# A nanobody against a Qipengyuania GCN5-related N-acetyltransferase

Target sequence: MSRENLVDQWFALTRERMPGLAEQRDWPVRMDHCFMRILLDNALGAKWNDEIPAPAYRNVPPEVIERAIALGEAAISGDEDLAELNRNSLGWRGKG

Starting nanobody: QVQLVESGGGLVQAGGSLRLSCAASGSTSSIHGMGWYRQAPGKQRELVAVIISGRYTDYADSVEGRSTISSDNAKNTVYLQLSSLKPEDTAVYYCNAERWDRDDWYSYTEYWGQGTQVTVSS

The site on this acetyltransferase is mostly helical, running from Arg3 to Glu16 and taking in Tyr57, Arg58 and Pro62 alongside. The binder's CDR2 covers target Phe11, Arg15 and Glu16, while CDR3 lies over Arg3, Val7 and Arg58. Numbering is sequential along each chain, with no antibody scheme. All structures and binding outcomes here are computed, and none has been measured.

## CDR2 and its neighbors

Round 1. When R55L and W100I are introduced, the predicted complex is weaker. The variant has no reliable placement on the target. Binder Arg55 had a salt bridge with target Glu16, and Trp100 lay against target Arg3, Glu4, Val7 and Tyr57. Leucine has no charge and isoleucine far less surface, so either could be responsible.

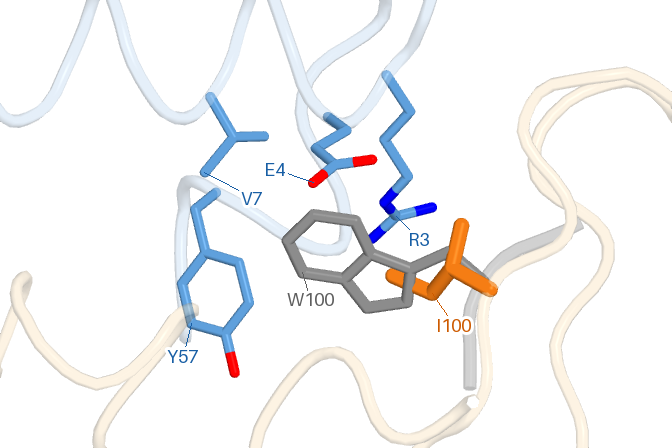
W100I overlaid on the earlier pose near target Arg3, Glu4, Val7 and Tyr57, with the old side chain gray, the new one orange and target residues blue. The close-ups each come from a single predicted structure, whose polar contacts are dashed; only those that persist from model to model count as bonds in the text.

Round 2. Against the best design so far, V50A with Y56R likely loses on predicted binding. Again the pose is uncertain. Alanine shortens a side chain that rested on target Tyr57. Arginine replaces the ring covering target Phe11, Ala12 and Glu16, and may fit poorly beside target Arg15.

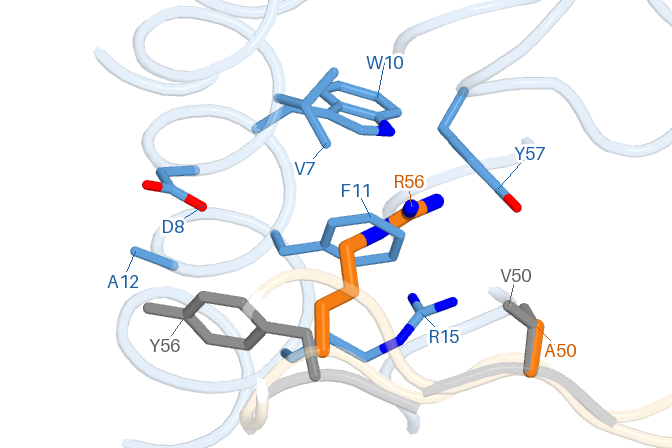
Y56R and V50A overlaid on the earlier pose, with target Phe11, Ala12, Arg15 and Tyr57.

Round 3. At first look, H32N, I52F, D58N and Y108R together seem to hurt predicted binding. With no dependable pose, I can only reason from the old contacts. Binder Asn58 gives up the charge that paired with target Arg15, and Phe52 may crowd target Phe11 and Tyr57. The other replacements disturb packing on target Glu4 and Arg58.

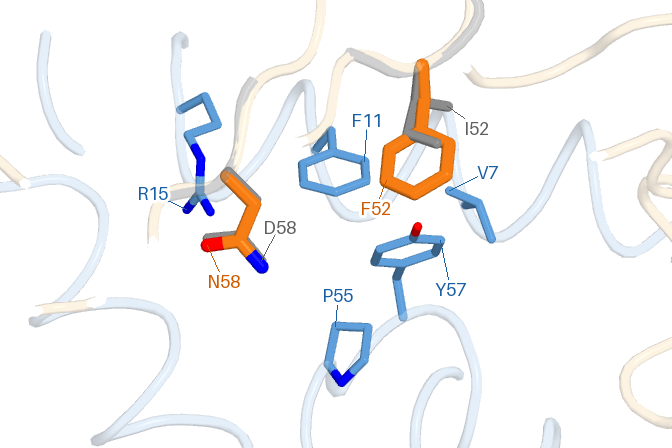
I52F and D58N overlaid on the earlier pose, near target Phe11, Arg15 and Tyr57.

Round 4. From what the model says, G33A with S53R likely enhances binding. Binder Ser53 hydrogen-bonded to target Asp8, whereas arginine forms salt bridges with both Glu4 and Asp8, a natural match for this acidic helix face. Binder Ala33 only grazes target Tyr57, and Glu64 loses its hydrogen bond to target His33. I suspect the arginine matters more, though it is not isolated. Both replacements carry forward.

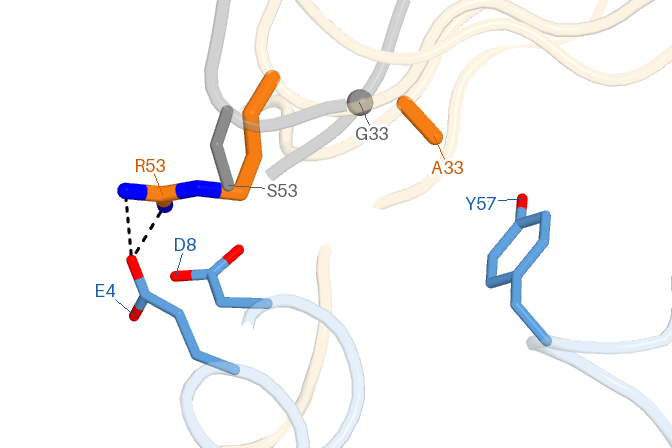
S53R and G33A with target Glu4, Asp8 and Tyr57.

Round 5. Given I52V and Y108R, the binder is predicted to bind better, and both are kept. Binder Val52 still sits against target Phe11 and Tyr57. Arg108 packs on target Arg58 but trades tyrosine's hydrogen bond for a nearby like charge, hardly an obvious gain. The benefit may be indirect, since binder Asp104 and Ser107 gain backbone hydrogen bonds to target Arg3, and Glu98 settles against Tyr57.

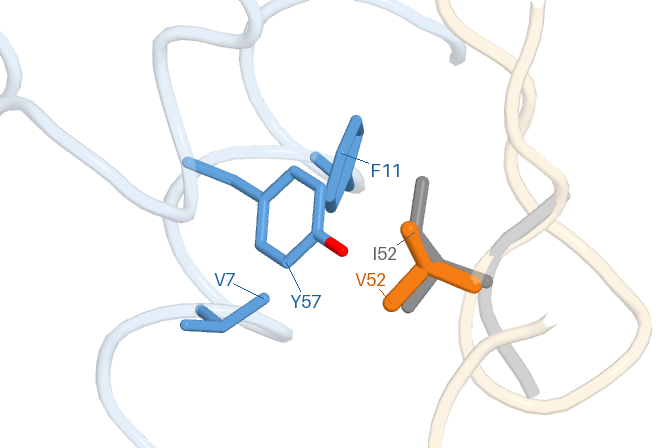
I52V beside target Val7, Phe11 and Tyr57.

Round 6. The modeling suggests that Y56A with D58G greatly loosens binding relative to the best design so far. No convincing pose emerges. Binder Tyr56 covered target Phe11, Arg15 and Glu16, while Asp58 paired with Arg15 and touched Met36. Stripping both side chains probably removes much of CDR2's hold.

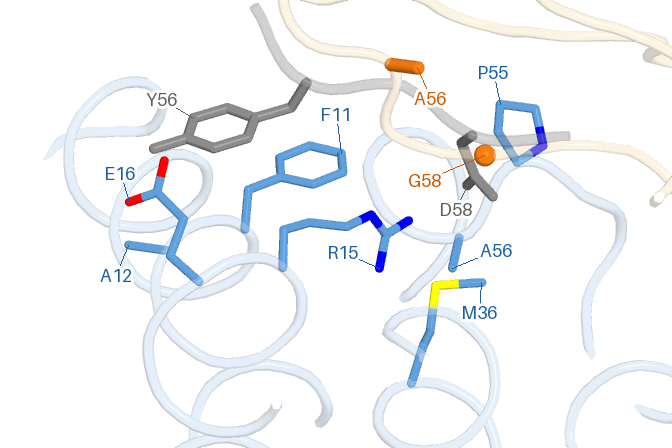
Y56A and D58G overlaid on the earlier pose, with target Phe11, Arg15, Glu16 and Met36.

Round 7. When R55L, Y56L, D58F and D104E go in, the predicted complex is much weaker. Its pose is unresolved. The CDR2 replacements offer only hydrocarbon where there were salt bridges to target Glu16 and Arg15, which plausibly leaves those charges unpartnered. D104E is milder, lengthening a residue that reached target Arg3 through a backbone hydrogen bond.

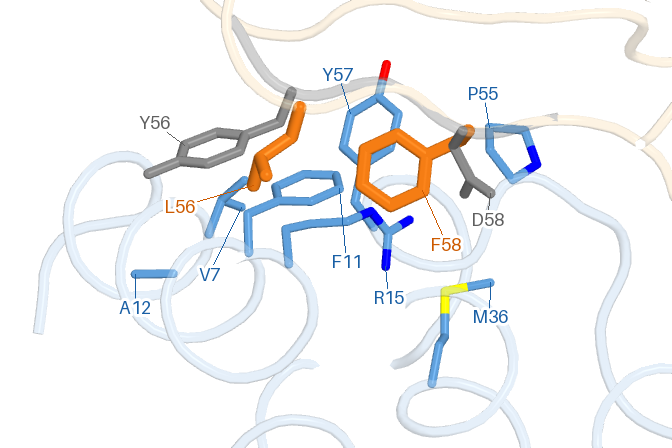
Y56L and D58F overlaid on the earlier pose, near target Phe11, Ala12, Arg15 and Met36.

## The charged rim around target Arg3 and Arg58

Round 8. Against the best design so far, the set H32N, R53S, D101P and R108Y likely loses heavily on predicted binding. Binder Asn32 drops histidine's hydrogen bond to target Glu4, and Ser53 gives up the salt bridges to Glu4 and Asp8. Tyr108 only brushes target Arg3 and Arg58. Position 101 has no steady contact either way, but proline may constrain CDR3, where Asp104 loses its bond to Arg3.

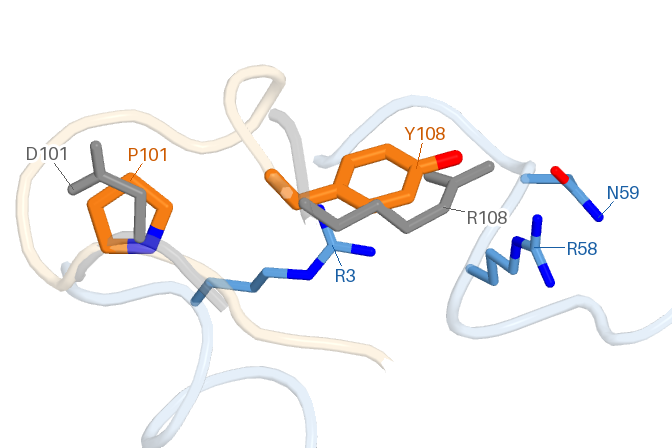
R108Y and D101P with target Arg3, Arg58 and Asn59.

Round 9. R108Y with E110D seems to hurt predicted binding badly. The nanobody docks differently. Both positions leave target Arg58: binder Tyr108 meets target Asn49, Arg93 and Lys95, and Asp110 pairs with Lys47 and Lys95. I read these contacts as a sign that the original pose has become less favorable.

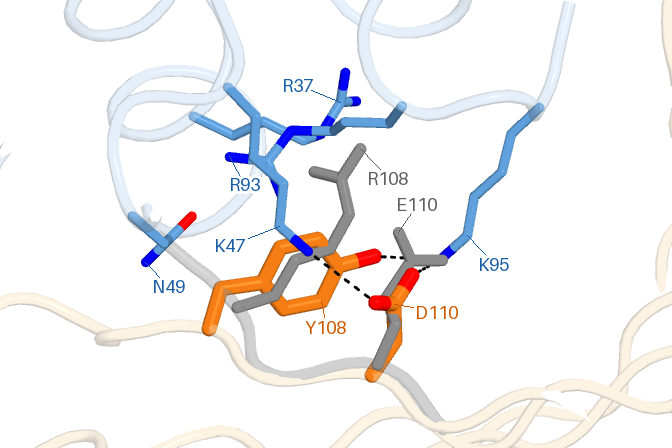
R108Y and E110D, with the old binder overlaid on the new pose near target Lys47, Asn49, Arg93 and Lys95.

Round 10. By the model's account, Y56I with E110D likely diminishes binding sharply. Binder Ile56 keeps target Phe11 and Arg15 but no longer reaches Glu16. Asp110 still pairs with target Arg58, yet framework Tyr37 loses its hydrogen bond to that arginine. Two shorter side chains may loosen the fit at both patches.

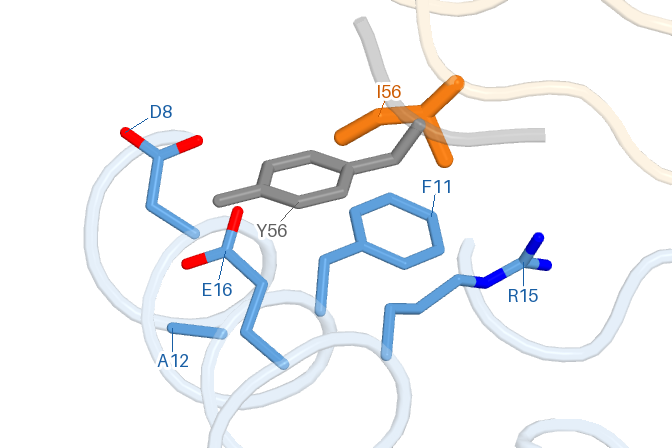
Y56I with target Phe11, Arg15 and Glu16.

## The aromatic contacts and surrounding loops

Round 11. If the binder is given W105R and Y106Q, it is predicted to bind worse. Binder Trp105 packed against target Arg3, Leu6, Val7, Pro62 and Ile65. Arginine keeps the backbone bond to Arg3 and the Pro62 contact, but turns toward Met1, Ser2 and a salt bridge with Glu66. That probably fails to repay the lost hydrophobic packing. Binder Gln106 rests on Pro62, which tyrosine only skimmed.

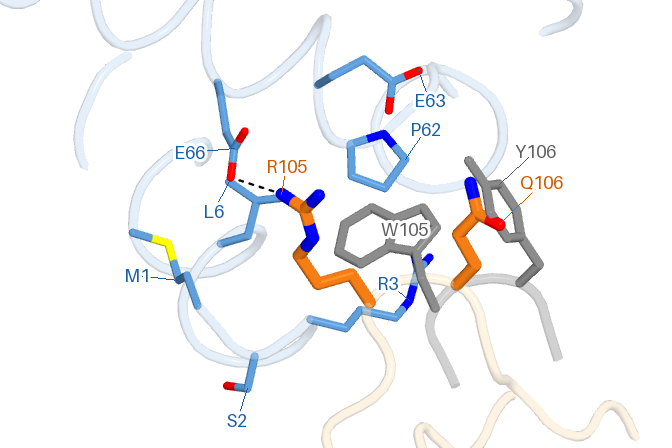
W105R and Y106Q with target Arg3, Leu6, Pro62 and Glu66.

Round 12. The modeling suggests that Y56K with Y106Q loosens binding greatly. The variant cannot be placed with confidence. Binder Tyr106 made only glancing contacts, so my suspicion falls on position 56, where a flexible lysine is a poor substitute for a ring across target Phe11 and Arg15.

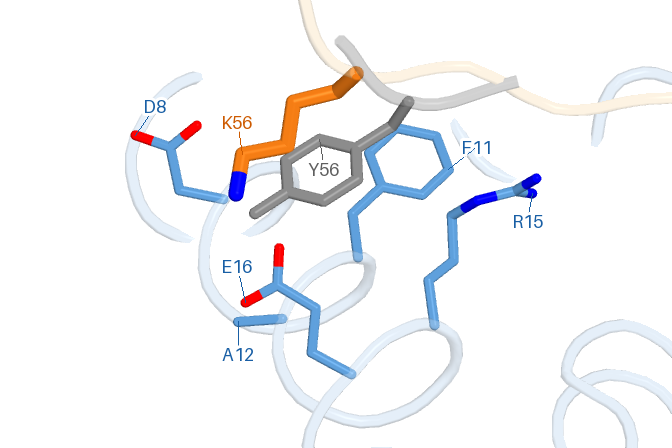
Y56K with target Phe11, Arg15 and Glu16.

Round 13. When W100N and S107Y are introduced, the predicted complex is weaker. Binder Asn100 loses target Val7 and Tyr57 and only grazes Arg3 and Glu4. Tyr107 loses serine's backbone bond to Arg3. Binder Glu98 and Asp103 find new polar contacts at the target's N-terminus, but these apparently cannot make up the difference.

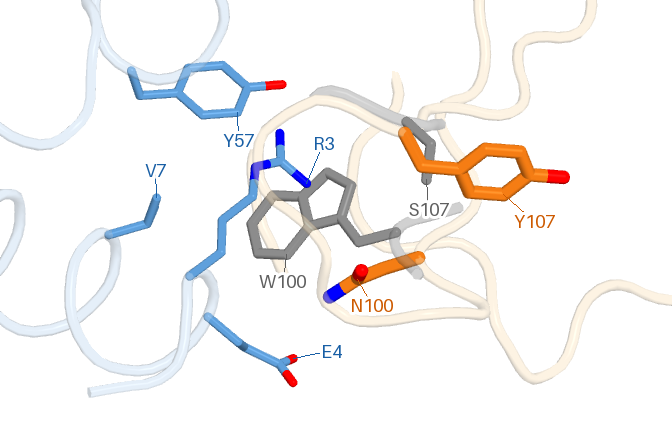
W100N and S107Y with target Arg3, Glu4, Val7 and Tyr57.

Round 14. Against the best design so far, T57A with R108Y likely loses on predicted binding. Binder Ala57 preserves the backbone hydrogen bond to target Arg15, and Tyr108 regains its hydrogen bond to target Arg58. However, the bonds from binder Asp104 and Ser107 to target Arg3 disappear. This mirrors round 5 and suggests that Arg108 helps position CDR3.

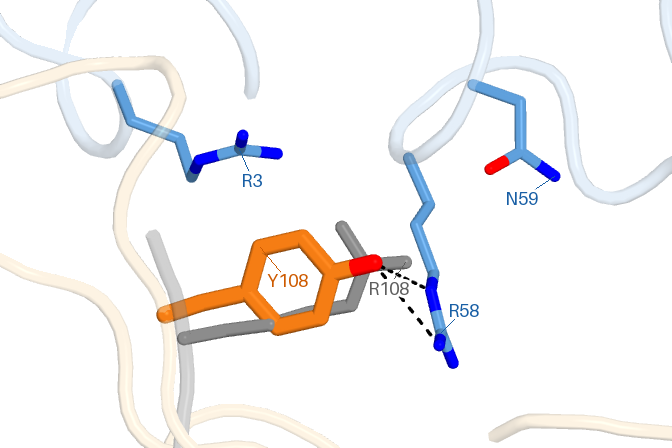
R108Y with target Arg3, Arg58 and Asn59.

Round 15. M34R, R55K, R102A and D103G together seem to help predicted binding, and all carry forward. Binder Lys55 retains the salt bridge to target Glu16, while the other three positions make no steady contact before or after. Binder Asp101 gains a backbone bond to target Arg3, and Tyr37 now touches target Pro55. The loops may settle better, but the contacts do not identify the cause.

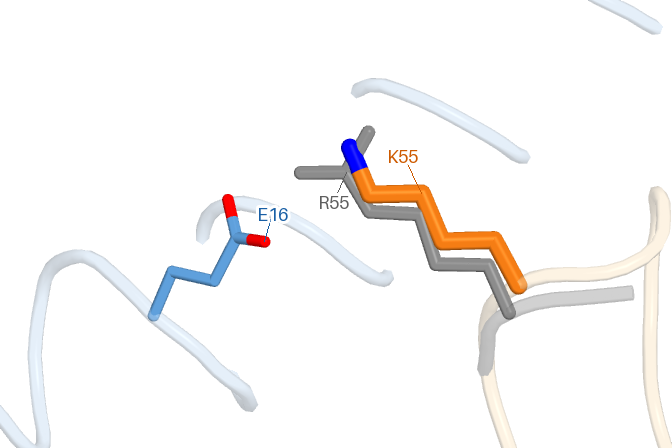
R55K beside target Glu16.

Round 16. From what the model says, A33W with Y56W likely diminishes binding. Binder Trp33 reaches target Pro55 and Arg58, and Trp56 gains a hydrogen bond to Asp8 but loses Arg15. Meanwhile framework Tyr37 and Leu47 lift off the target's Ala54–Pro55 loop, so the extra bulk may prop the surfaces apart.

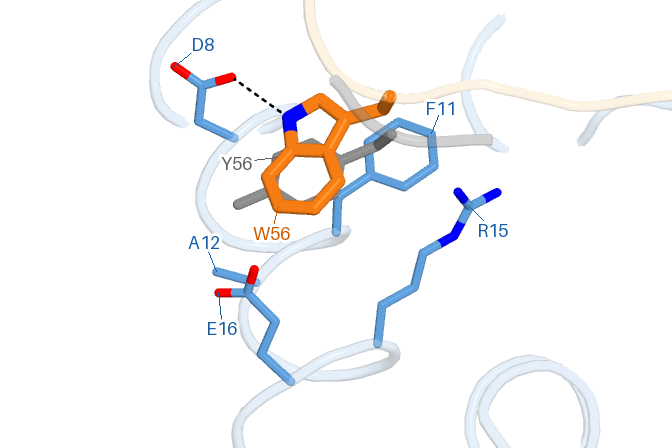
Y56W with target Asp8, Phe11, Ala12, Arg15 and Glu16.

## What this surface wants

The best design is that of round 15, with a confidently modeled interface and far better predicted binding than the start. It carries G33A, M34R, I52V, S53R, R55K, R102A, D103G and Y108R.

Final nanobody: QVQLVESGGGLVQAGGSLRLSCAASGSTSSIHARGWYRQAPGKQRELVAVIVRGKYTDYADSVEGRSTISSDNAKNTVYLQLSSLKPEDTAVYYCNAERWDAGDWYSRTEYWGQGTQVTVSS

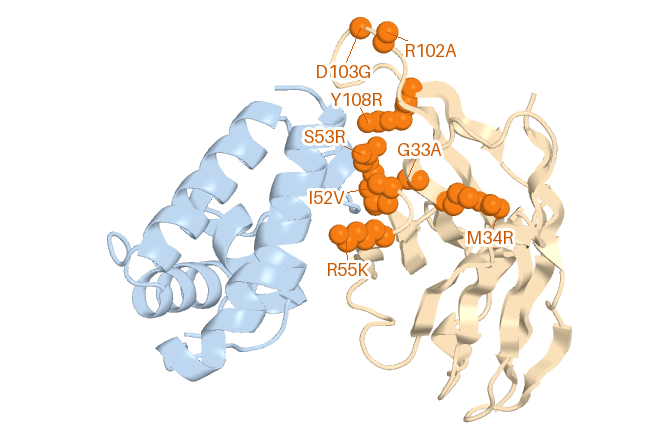
The final complex, with the target pale blue, the binder pale orange and side chains that differ from the start as orange spheres.

Replacements always came in groups, so preferences at single positions are inferences. The predictions favor three aromatic anchors on the binder: Tyr56 across target Phe11, Ala12, Arg15 and Glu16, Trp100 over Val7 and Tyr57, and Trp105 against Leu6, Val7, Pro62 and Ile65. Compact valines at binder positions 50 and 52 complete the packing on target Tyr57.

Around these, the predictions favor matched charges: binder Arg53 for target Glu4 and Asp8, lysine or arginine at 55 for Glu16, Asp58 for Arg15, and Glu98 and Glu110 for target Arg58. Binder His32 and Tyr37 add hydrogen bonds to target Glu4 and Arg58. Arginine at 108 is favored despite its positive neighbors, perhaps because it helps CDR3 make backbone hydrogen bonds with target Arg3.

The changes to avoid, on these predictions, are replacing the aromatic anchors, neutralizing CDR2's charges, shortening Glu110, and adding bulk that lifts the framework off target Pro55.